Side-chain swaps in a nanobody against a bacterial putative restriction endonuclease domain-containing protein

Target sequence: MTYTSSKVLTFEEFIAQYGDNTRYELIDGQLRDMEPTGLHEAVAGSIAGRIYVEIFNSNFNWLIPKTCLIKPPAAEATALRPDVIVLDKAELSKEPLWSKEPIICNGSTIKLVAEVVSTNWQDDYARKVEEYAFLNIPEYWIVDFRGLGGLQFIGNPKQPTFTVCQLVNGVYQQQQYHLGDTISSELLPNLQLKLDDIMPI

Starting nanobody, numbered sequentially like the target rather than by an antibody scheme: QVQLVESGGGLVQAGGSLRLSCAASGSISSLSTMGWYRQAPGKQRELVAAIFGDGGTRYADSVKGRFTISRDNAKNTVYLQMNSLKPGDTAVYYCNLGNYVGIQYVAYWGQGTQVTVSS

In silico complex, binder last:
């Protein structure tokens, strides 16, 4: 995890200074440098593309914005910037900030979040699992294409791991998949996706 | 195997205070999240407060400013200090722990402790 500053920011200060900078997110007033690489971005783009194919084929009334912040209700100075976010178009009219900023405040607007793991993997496997569950987001995907997660999260030996978290009775149930496995998603039941398919090379 | 034991519930007059405790037995990851949920009769269980492994906290809007969650890692115990209690806070309060068993994330729940706030 890389700290960029000891300065504590309010949500408003973060939006003013970093809102348009897709490199950063804010957790408890602390700026997080996401340090994206080209490989990271390629994996995120592949995931978004595969989800959009299913949105089209199944006629879901959903969209995937290029970038979006999540402002969790009642959270201390927090603005999450998921790598992939799938929104329910029918719920967007209820979003208080959406018409002016790409910011989502209500978990009911969000169908799915995917995080592509980088060197800051602890947030993806620990803090964000709970944050997204508190928002009641139906599915959360942790896409660890390099096997960077700690042993307590992805096992020994480490390997590329695709984790699908499915919300059941307010908590996530996790299922892990590896190279060669087809992932299962109740949100996207017709999805035919393997981790192999989104590997950047 | 993790077991969670809640204590500290009871009957209190509106405006009063209670402190709930939840002790976890067994091996607890330093990255675990502990929290409190509540369920009033006929309602769904709702989050009250959570404390993350990194020390961050999250509160429901209805309790923010009145309730404080804290954690004693040496005792594997989470506390909920409930001040300025209202009749609407009446519910069974459940302790919750998210913990890894091997590589599987598991949610554990306590038996619950009744909090009743009289007017």
């Amino acid at each position: 995890m890389t700290y960029t500053s000891s300065k504590v920011l309010t949500f408003e200060e973060f939006i003013a200074q970093y809102g348009d900078n897709t490199r950063y997110e804010l957790i408890d007033g602390q700026l997080r440098d996401m340090e994206p690489t080209g490989l990271h971005e390629a994996v995120a783009g592949s995931i978004a593309g595969r989800i959009y194919v299913e949105i089209f084929n199944s006629n879901f009334n959903w969209l995937i914005p290029k970038t979006c912040l999540i402002k969790p209700p009642a959270a201390e100075a927090t603005a999450l910037r998921p790598d992939v976010i799938v929104l329910d178009k029918a719920e967007l009219s209820k979003e208080p900030l959406w018409s002016k900023e790409p910011i989502i405040c209500n978990g009911s607007t969000i169908k799915l979040v995917a995080e592509v793991v980088s060197t800051n993997w602890q947030d993806d496997y620990a803090r964000k699992v709970e944050e997204y569950a508190f928002l009641n987001i139906p599915e959360y995907w942790i896409v660890d294409f390099r096997g960077l997660g700690g042993l307590q999260f992805i096992g020994n030996p480490k390997q590329p791991t695709f984790t699908v978290c499915q919300l059941v009775n307010g908590v996530y149930q996790q299922q892990q998949y590896h190279l060669g496995d087809t992932i299962s998603s109740e949100l996207l039941p017709n999805l035919q996706l393997k981790l192999d398919d989104i590997m950047p090379i | 195997q993790v077991q969670l034991v809640e204590s500290g519930g009871g009957l209190v007059q509106a405006g009063g205070s209670l402190r709930l405790s939840c002790a976890a037995s067994g091996s607890i990851s330093s990255l675990s999240t502990m929290g409190w949920y509540r369920q009033a009769p006929g309602k769904q269980r709702e989050l009250v407060a959570a404390i993350f492994g990194d020390g961050g906290t999250r509160y429901a809007d209805s309790v923010k400013g009145r309730f404080t969650i804290s954690r004693d890692n040496a005792k594997n115990t989470v506390y909920l200090q409930m001040n300025s209690l209202k009749p609407g806070d009446t519910a069974v309060y459940y302790c919750n722990l998210g913990n890894y068993v091997g590589i599987q994330y598991v949610a554990y729940w306590g038996q619950g402790t009744q909090v009743t706030v009289s007017s």

All structures and binding effects described here are computed predictions, not laboratory measurements.

What does p.Tyr100Leu do in the nanobody's CDR3? Predicted binding is weaker than for the starting design, which serves as the baseline. Tyr100 rests against the target's Phe153 and hydrogen-bonds to its Gln174 and the backbone of its Tyr125. Leucine's side chain cannot make such bonds, and the model finds no reliable placement for the variant, suggesting that hydrophobic bulk alone is insufficient here.

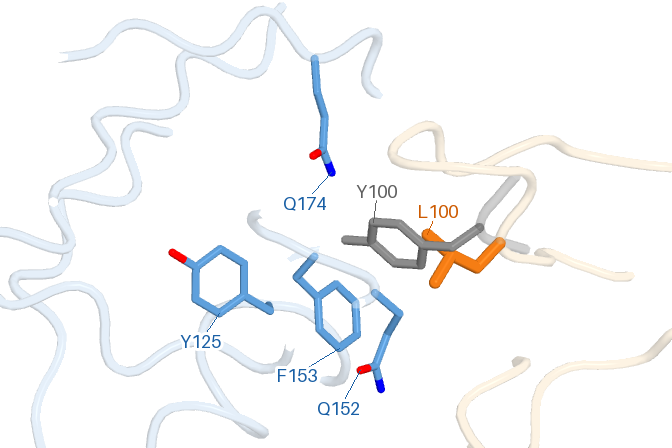
The p.Tyr100Leu swap near target Tyr125, Gln152, Phe153 and Gln174, with the old side chain gray, the new one orange and target residues blue. Each close-up shows one of several predicted models, with close polar atoms joined by dashes; the text follows the consensus of the predictions, so the two can differ.

How does p.Gly102Arg, also in CDR3, fare? It is predicted to be neutral and is not kept. Gly102 only grazes the target's Gln152, and arginine finds no lasting partner, so its charge probably goes unused. The nanobody's Tyr100 gains packing against target Gln174, without evident benefit.

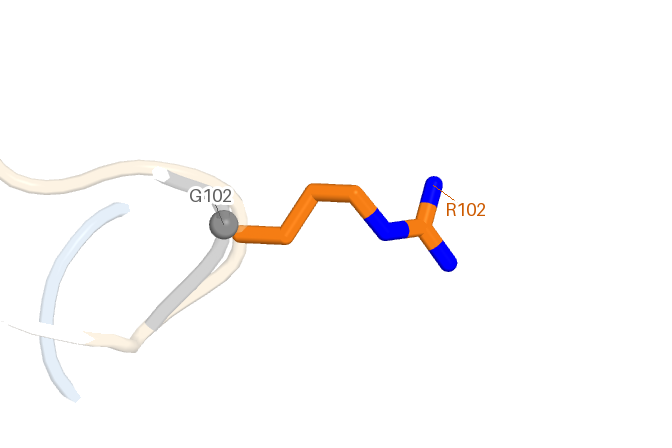
The p.Gly102Arg swap, with no target residue near enough to draw.

What happens with p.Gly56Lys in CDR2? The variant is far less likely to bind, by the model. Gly56 lies at the margin of the target's Asp28 and Arg127, and with lysine there no convincing complex forms. Despite its slight contact, glycine may matter because space is tight or the loop needs its backbone freedom.

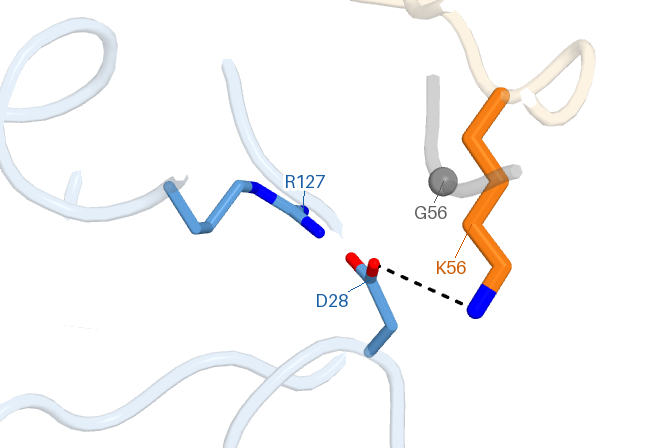
The p.Gly56Lys swap beside target Asp28 and Arg127.

How does the nanobody respond to p.Tyr100Gln? It scores about level with the baseline, which stays. Glutamine still lies against the target's Phe153, although both tyrosine hydrogen bonds disappear, as does the contact of nanobody Ile103 with Phe153. Those bonds and the ring therefore seem dispensable, and a flexible, polar side chain may fit better than branched leucine.

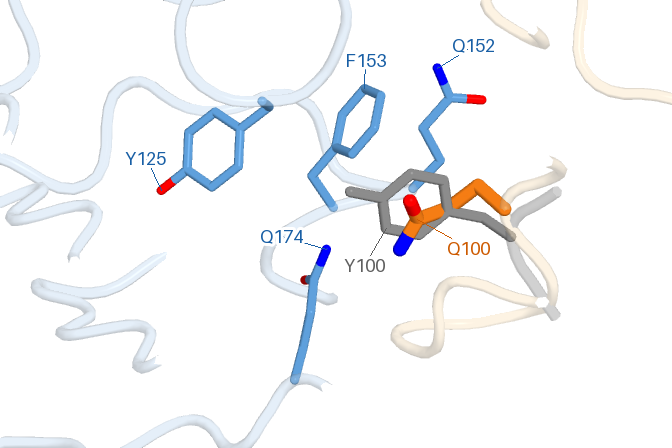
The p.Tyr100Gln swap near target Tyr125, Gln152, Phe153 and Gln174.

What comes of pairing p.Thr33Ser in CDR1 with p.Asp54Trp in CDR2? Together they are predicted to be strongly deleterious. In the baseline, Thr33 sits against the target's Glu130, and Asp54 forms a salt bridge with its Arg127 while lying near its like-charged Asp28. The variant has no dependable binding geometry. Losing the bridge is a plausible cause, but the two swaps cannot be separated.

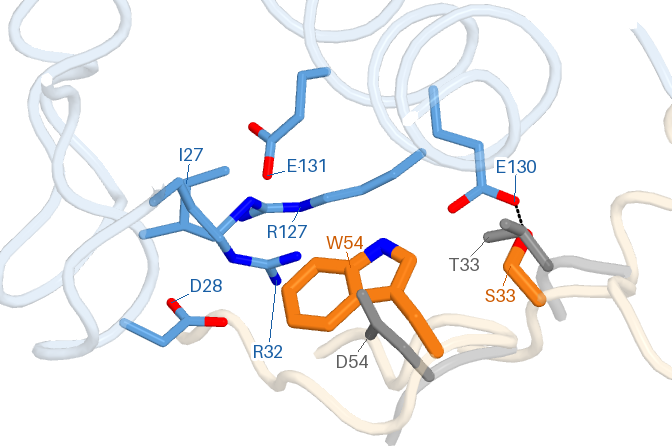
The p.Thr33Ser and p.Asp54Trp swaps, with target Ile27, Asp28, Arg32, Arg127, Glu130 and Glu131.

What does p.Asp54Tyr do by itself? Predicted binding is much weaker. Tyrosine removes the charge close to the target's Asp28, but also the salt bridge to its Arg127, and the model cannot settle on a complex. The bridge probably outweighs the repulsion, though the ring's bulk could also be at fault.

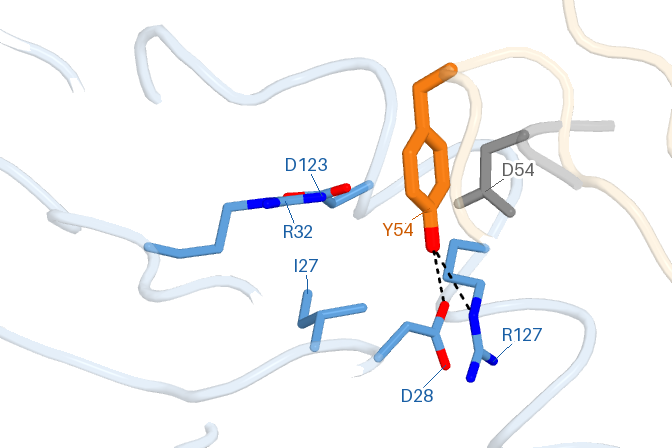
The p.Asp54Tyr swap among target Ile27, Asp28, Arg32, Asp123 and Arg127.

What is the effect of p.Phe52Asn in CDR2? This swap is predicted to weaken binding greatly. Phe52 lies across a target helix, touching Arg127, Glu130, Glu131 and Phe134. With asparagine, the nanobody's placement becomes uncertain. A small amide presumably cannot replace a ring that covers both an aromatic neighbour and the carbon stems of charged side chains.

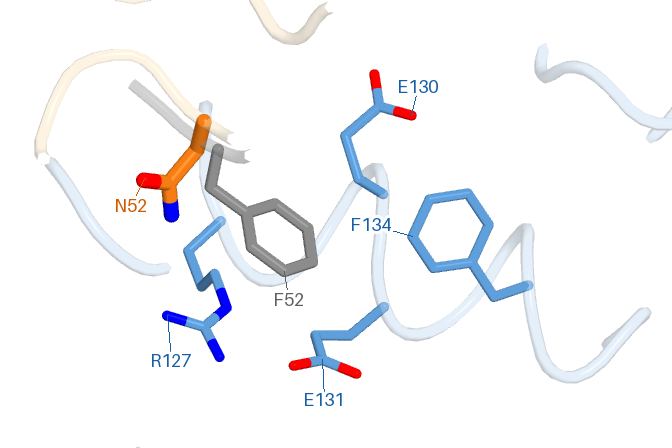
The p.Phe52Asn variant laid onto the earlier design's pose, with target Arg127, Glu130, Glu131 and Phe134.

How do p.Leu31Asn in CDR1 and p.Gly98Arg in CDR3 fare together? The pair is predicted to be beneficial, and this variant becomes the baseline. Leu31 touched the target's Ala126 and Phe153; asparagine keeps the first contact and adds a hydrogen bond to target Gln122. Where Gly98 only brushed target Glu130, arginine forms a salt bridge and packs against both that residue and target Val171. Nanobody Tyr105 also reaches target Tyr172. The charge pairing is an appealing explanation, but either swap could be responsible.

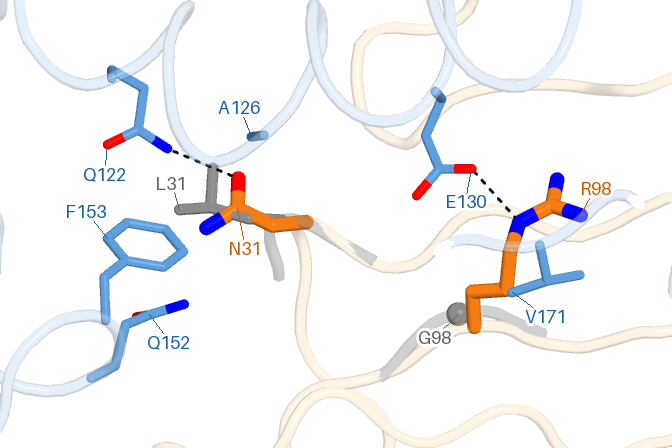
The p.Leu31Asn and p.Gly98Arg swaps, with target Gln122, Ala126, Glu130, Gln152, Phe153 and Val171.

What follows from p.Thr33Val? The variant scores below the new baseline. Valine has nearly threonine's shape and still touches the target's Glu130, but it puts a methyl in place of a hydroxyl, which may suit an acidic neighbour less. Elsewhere, nanobody Tyr105 leaves target Tyr172, and nanobody Asp54 is no longer close to target Asp28.

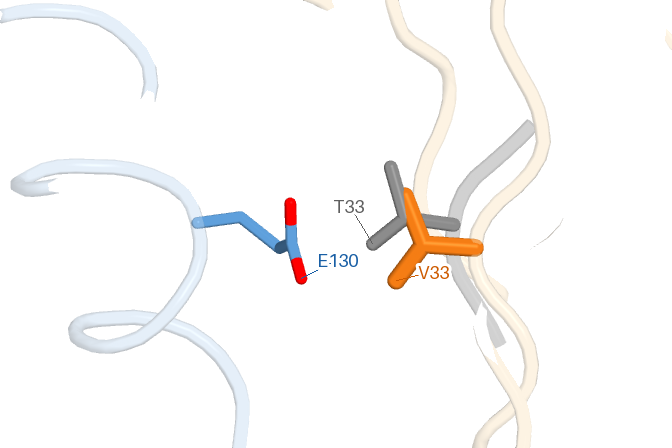
The p.Thr33Val swap next to target Glu130.

And p.Thr33Tyr at the same position? Predicted binding is essentially unchanged, so threonine stays. Tyrosine touches the target's Phe134 as well as its Glu130, and nanobody Arg58 and Ala107 gain contacts with target Ala74 and Val171, respectively. Meanwhile, nanobody Ile103 and Tyr105 lose target Phe153 and Tyr172. The gains and losses may cancel, and the position evidently has room for a larger hydroxyl-bearing residue.

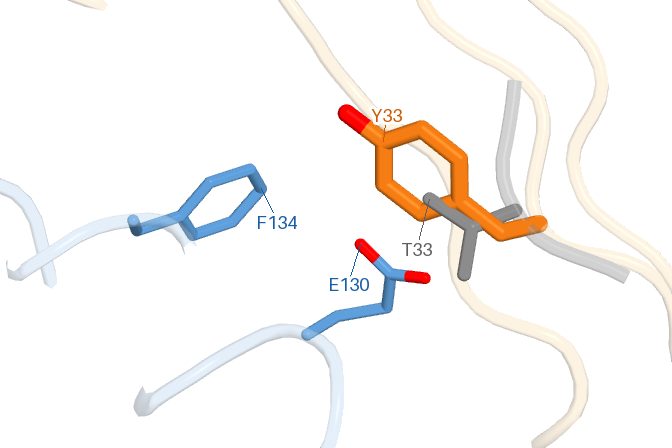
The p.Thr33Tyr swap with target Glu130 and Phe134.

What does p.Tyr100Lys bring? It is predicted to strengthen binding greatly and is carried into the baseline. Lysine keeps the packing on the target's Phe153 and trades tyrosine's hydrogen bonds for one to the backbone of target Gln152. Nanobody Thr33 now hydrogen-bonds to target Glu130, and both it and nanobody Arg98 reach target Phe134. In exchange, nanobody Arg58, Arg98 and Ile103 lose target Ala75, Val171 and Ile154, respectively. Lysine's long stem may lie along the Phe153 ring while its amine reaches a backbone oxygen, a combination that leucine and glutamine did not show.

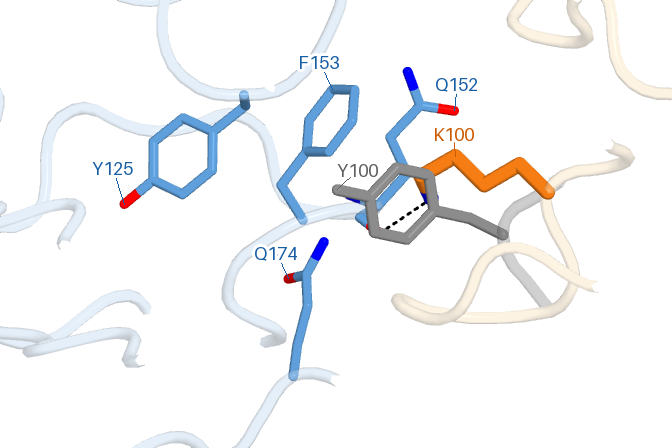
The p.Tyr100Lys swap near target Tyr125, Gln152, Phe153 and Gln174.

What if p.Asp54Ser is combined with p.Lys100Tyr? The variant scores far below the baseline and has no trustworthy docked arrangement. Serine cannot reproduce Asp54's salt bridge to the target's Arg127, and restoring tyrosine gives up the lysine that bonded to target Gln152. Earlier variants suggest that both losses matter, but their shares are unknown.

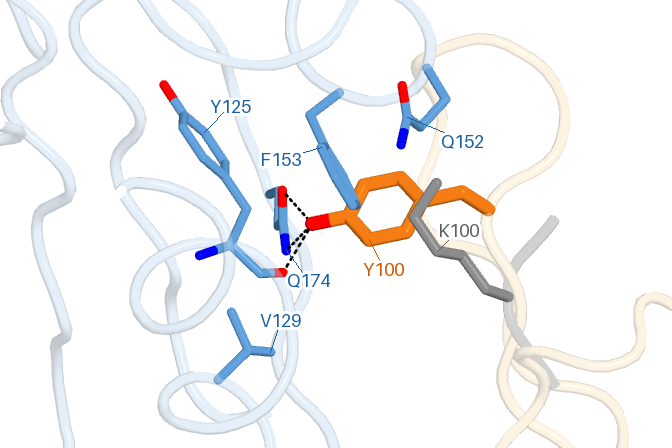
The p.Lys100Tyr swap of this pair, with target Tyr125, Val129, Gln152, Phe153 and Gln174.

How does the model judge p.Phe52Tyr with p.Arg98Lys? Though both swaps are conservative, predicted binding is far weaker. Tyr52 still covers the target's Arg127, Glu130 and Phe134, and hydrogen-bonds to its Glu131. Lys98 keeps the salt bridge to target Glu130 but lacks the baseline arginine's packing on Glu130 and Phe134 and its bond to the target's Gly170 backbone. Nanobody Thr33 loses its Glu130 hydrogen bond and Phe134 contact, and nanobody Ile103 leaves target Phe153. Arginine may offer more than charge, although the added hydroxyl at position 52 could equally be the problem.

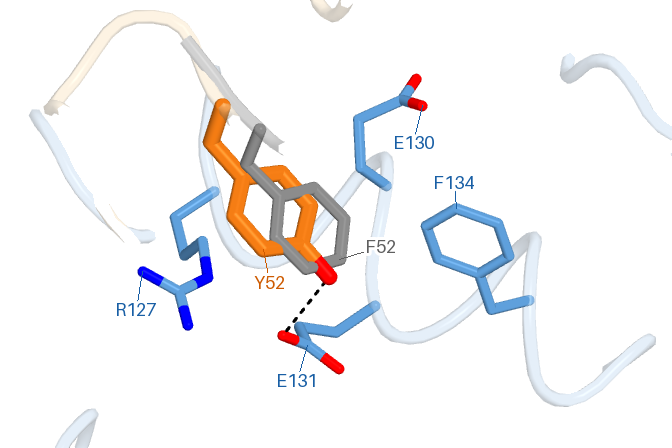
The p.Phe52Tyr swap of this pair, with target Arg127, Glu130, Glu131 and Phe134.

What results from p.Arg98Gly plus p.Lys100Trp? By the model, this nanobody is much less likely to bind. Glycine holds none of arginine's contacts. Tryptophan spreads over the target's Ala126, Val129 and Phe153 but lacks the bond to its Gln152. Nanobody Thr33 and Ala50 both lose target Phe134, and nanobody Phe52 loses target Glu131. Nanobody Tyr105 gains a hydrogen bond to target Glu130, while nanobody Asp54 nears the like-charged target Asp123. The added aromatic packing apparently cannot offset these changes, and neither swap can be singled out.

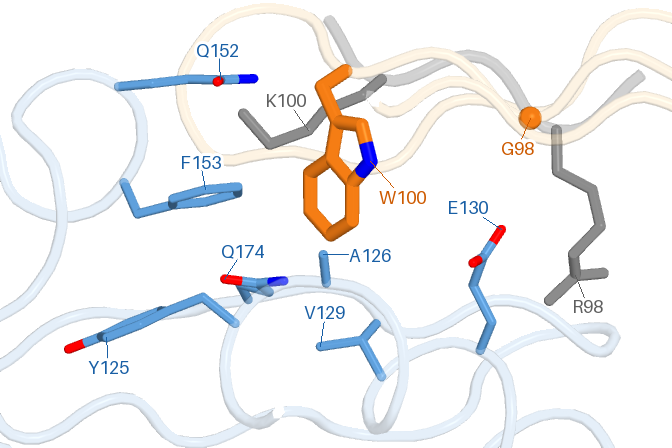
The p.Arg98Gly and p.Lys100Trp swaps, with target Tyr125, Ala126, Val129, Glu130, Gln152, Phe153 and Gln174.

What does p.Tyr105Phe change in CDR3? The swap is predicted to be neutral, and tyrosine is retained. Either ring lies against the target's Val129 and Glu130, so the hydroxyl seems to contribute little in this baseline.

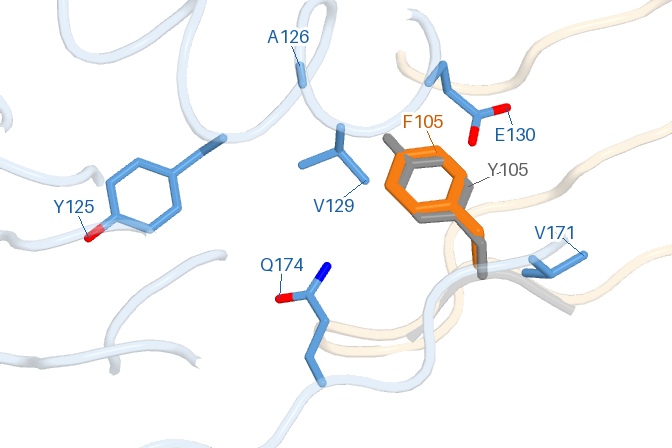
The p.Tyr105Phe swap among target Tyr125, Ala126, Val129, Glu130, Val171 and Gln174.

How does p.Gly56Asp turn out? It is predicted to be severely deleterious. Glycine's light touch on the target's Asp28 and Arg127 gives way to a complex the model cannot place with confidence. Since both a positive and a negative side chain do badly here, crowding or loop shape is a likelier explanation than charge.

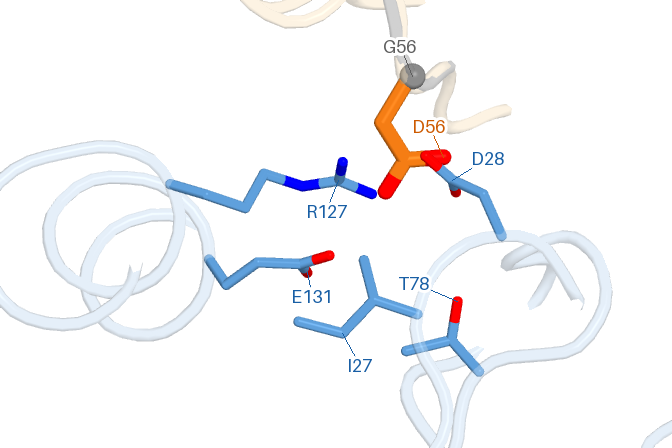
The p.Gly56Asp variant laid onto the earlier design's pose, with target Ile27, Asp28, Thr78, Arg127 and Glu131.

What do p.Phe52Arg and p.Gly56Ser do together? They are predicted to weaken binding sharply. Arg52 forms a salt bridge with the target's Glu130 in place of phenylalanine's broad packing, and Ser56 finds no consistent partner. The nanobody shifts, its Thr33 losing the hydrogen bond to target Glu130 and its Asp54 moving away from target Asp28 and the bridge to target Arg127. Both positions were sensitive to single swaps, so either could drive the decline.

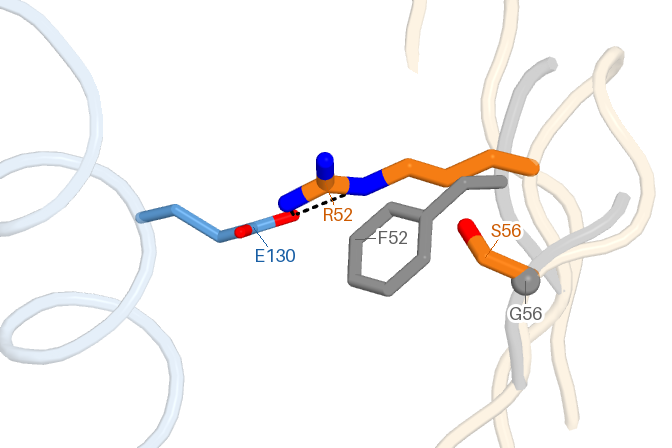
The p.Phe52Arg and p.Gly56Ser swaps near target Glu130, with the old binder laid onto the new pose.

The best design overall carries p.Leu31Asn, p.Gly98Arg and p.Tyr100Lys. It scores far above the start, with a confidently predicted interface.

Final sequence: QVQLVESGGGLVQAGGSLRLSCAASGSISSNSTMGWYRQAPGKQRELVAAIFGDGGTRYADSVKGRFTISRDNAKNTVYLQMNSLKPGDTAVYYCNLRNKVGIQYVAYWGQGTQVTVSS

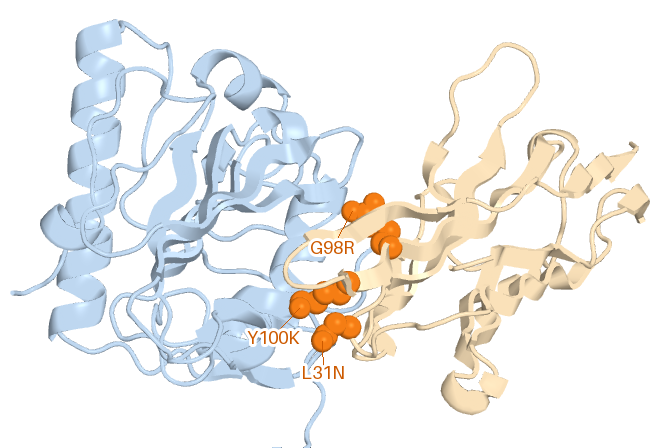
The whole final complex, with the target pale blue, the binder pale orange and the side chains that differ from the start as orange spheres.

What does this target want from a binder? The predictions favor close coverage of its helix from Arg127 to Phe134. The nanobody's Phe52 supplies a broad hydrophobic ring, and its Thr33, Leu47, Ala50, Arg58 and Arg98 also gather around target Phe134. Complementary charges flank that packing: nanobody Asp54 pairs with target Arg127, Arg58 with Glu131, and Arg98 with Glu130. At nanobody position 33, threonine or tyrosine is preferred to valine.

In CDR3, the model favors lysine at 100, long enough to lie on target Phe153 and bond to the Gln152 backbone, and accepts tyrosine or phenylalanine at 105. Nanobody Ile103 and Gln104 hydrogen-bond to the target's strand at Gln174, though neither was varied. Asn31 arrived with Arg98 and is not among the final contacts, so its own value is uncertain.

The predictions argue against replacing the nanobody's Gly56, giving up the acid at 54 or the phenylalanine at 52, and putting leucine at 100. They also give no support for trading Arg98 away, although it was only ever changed alongside another residue.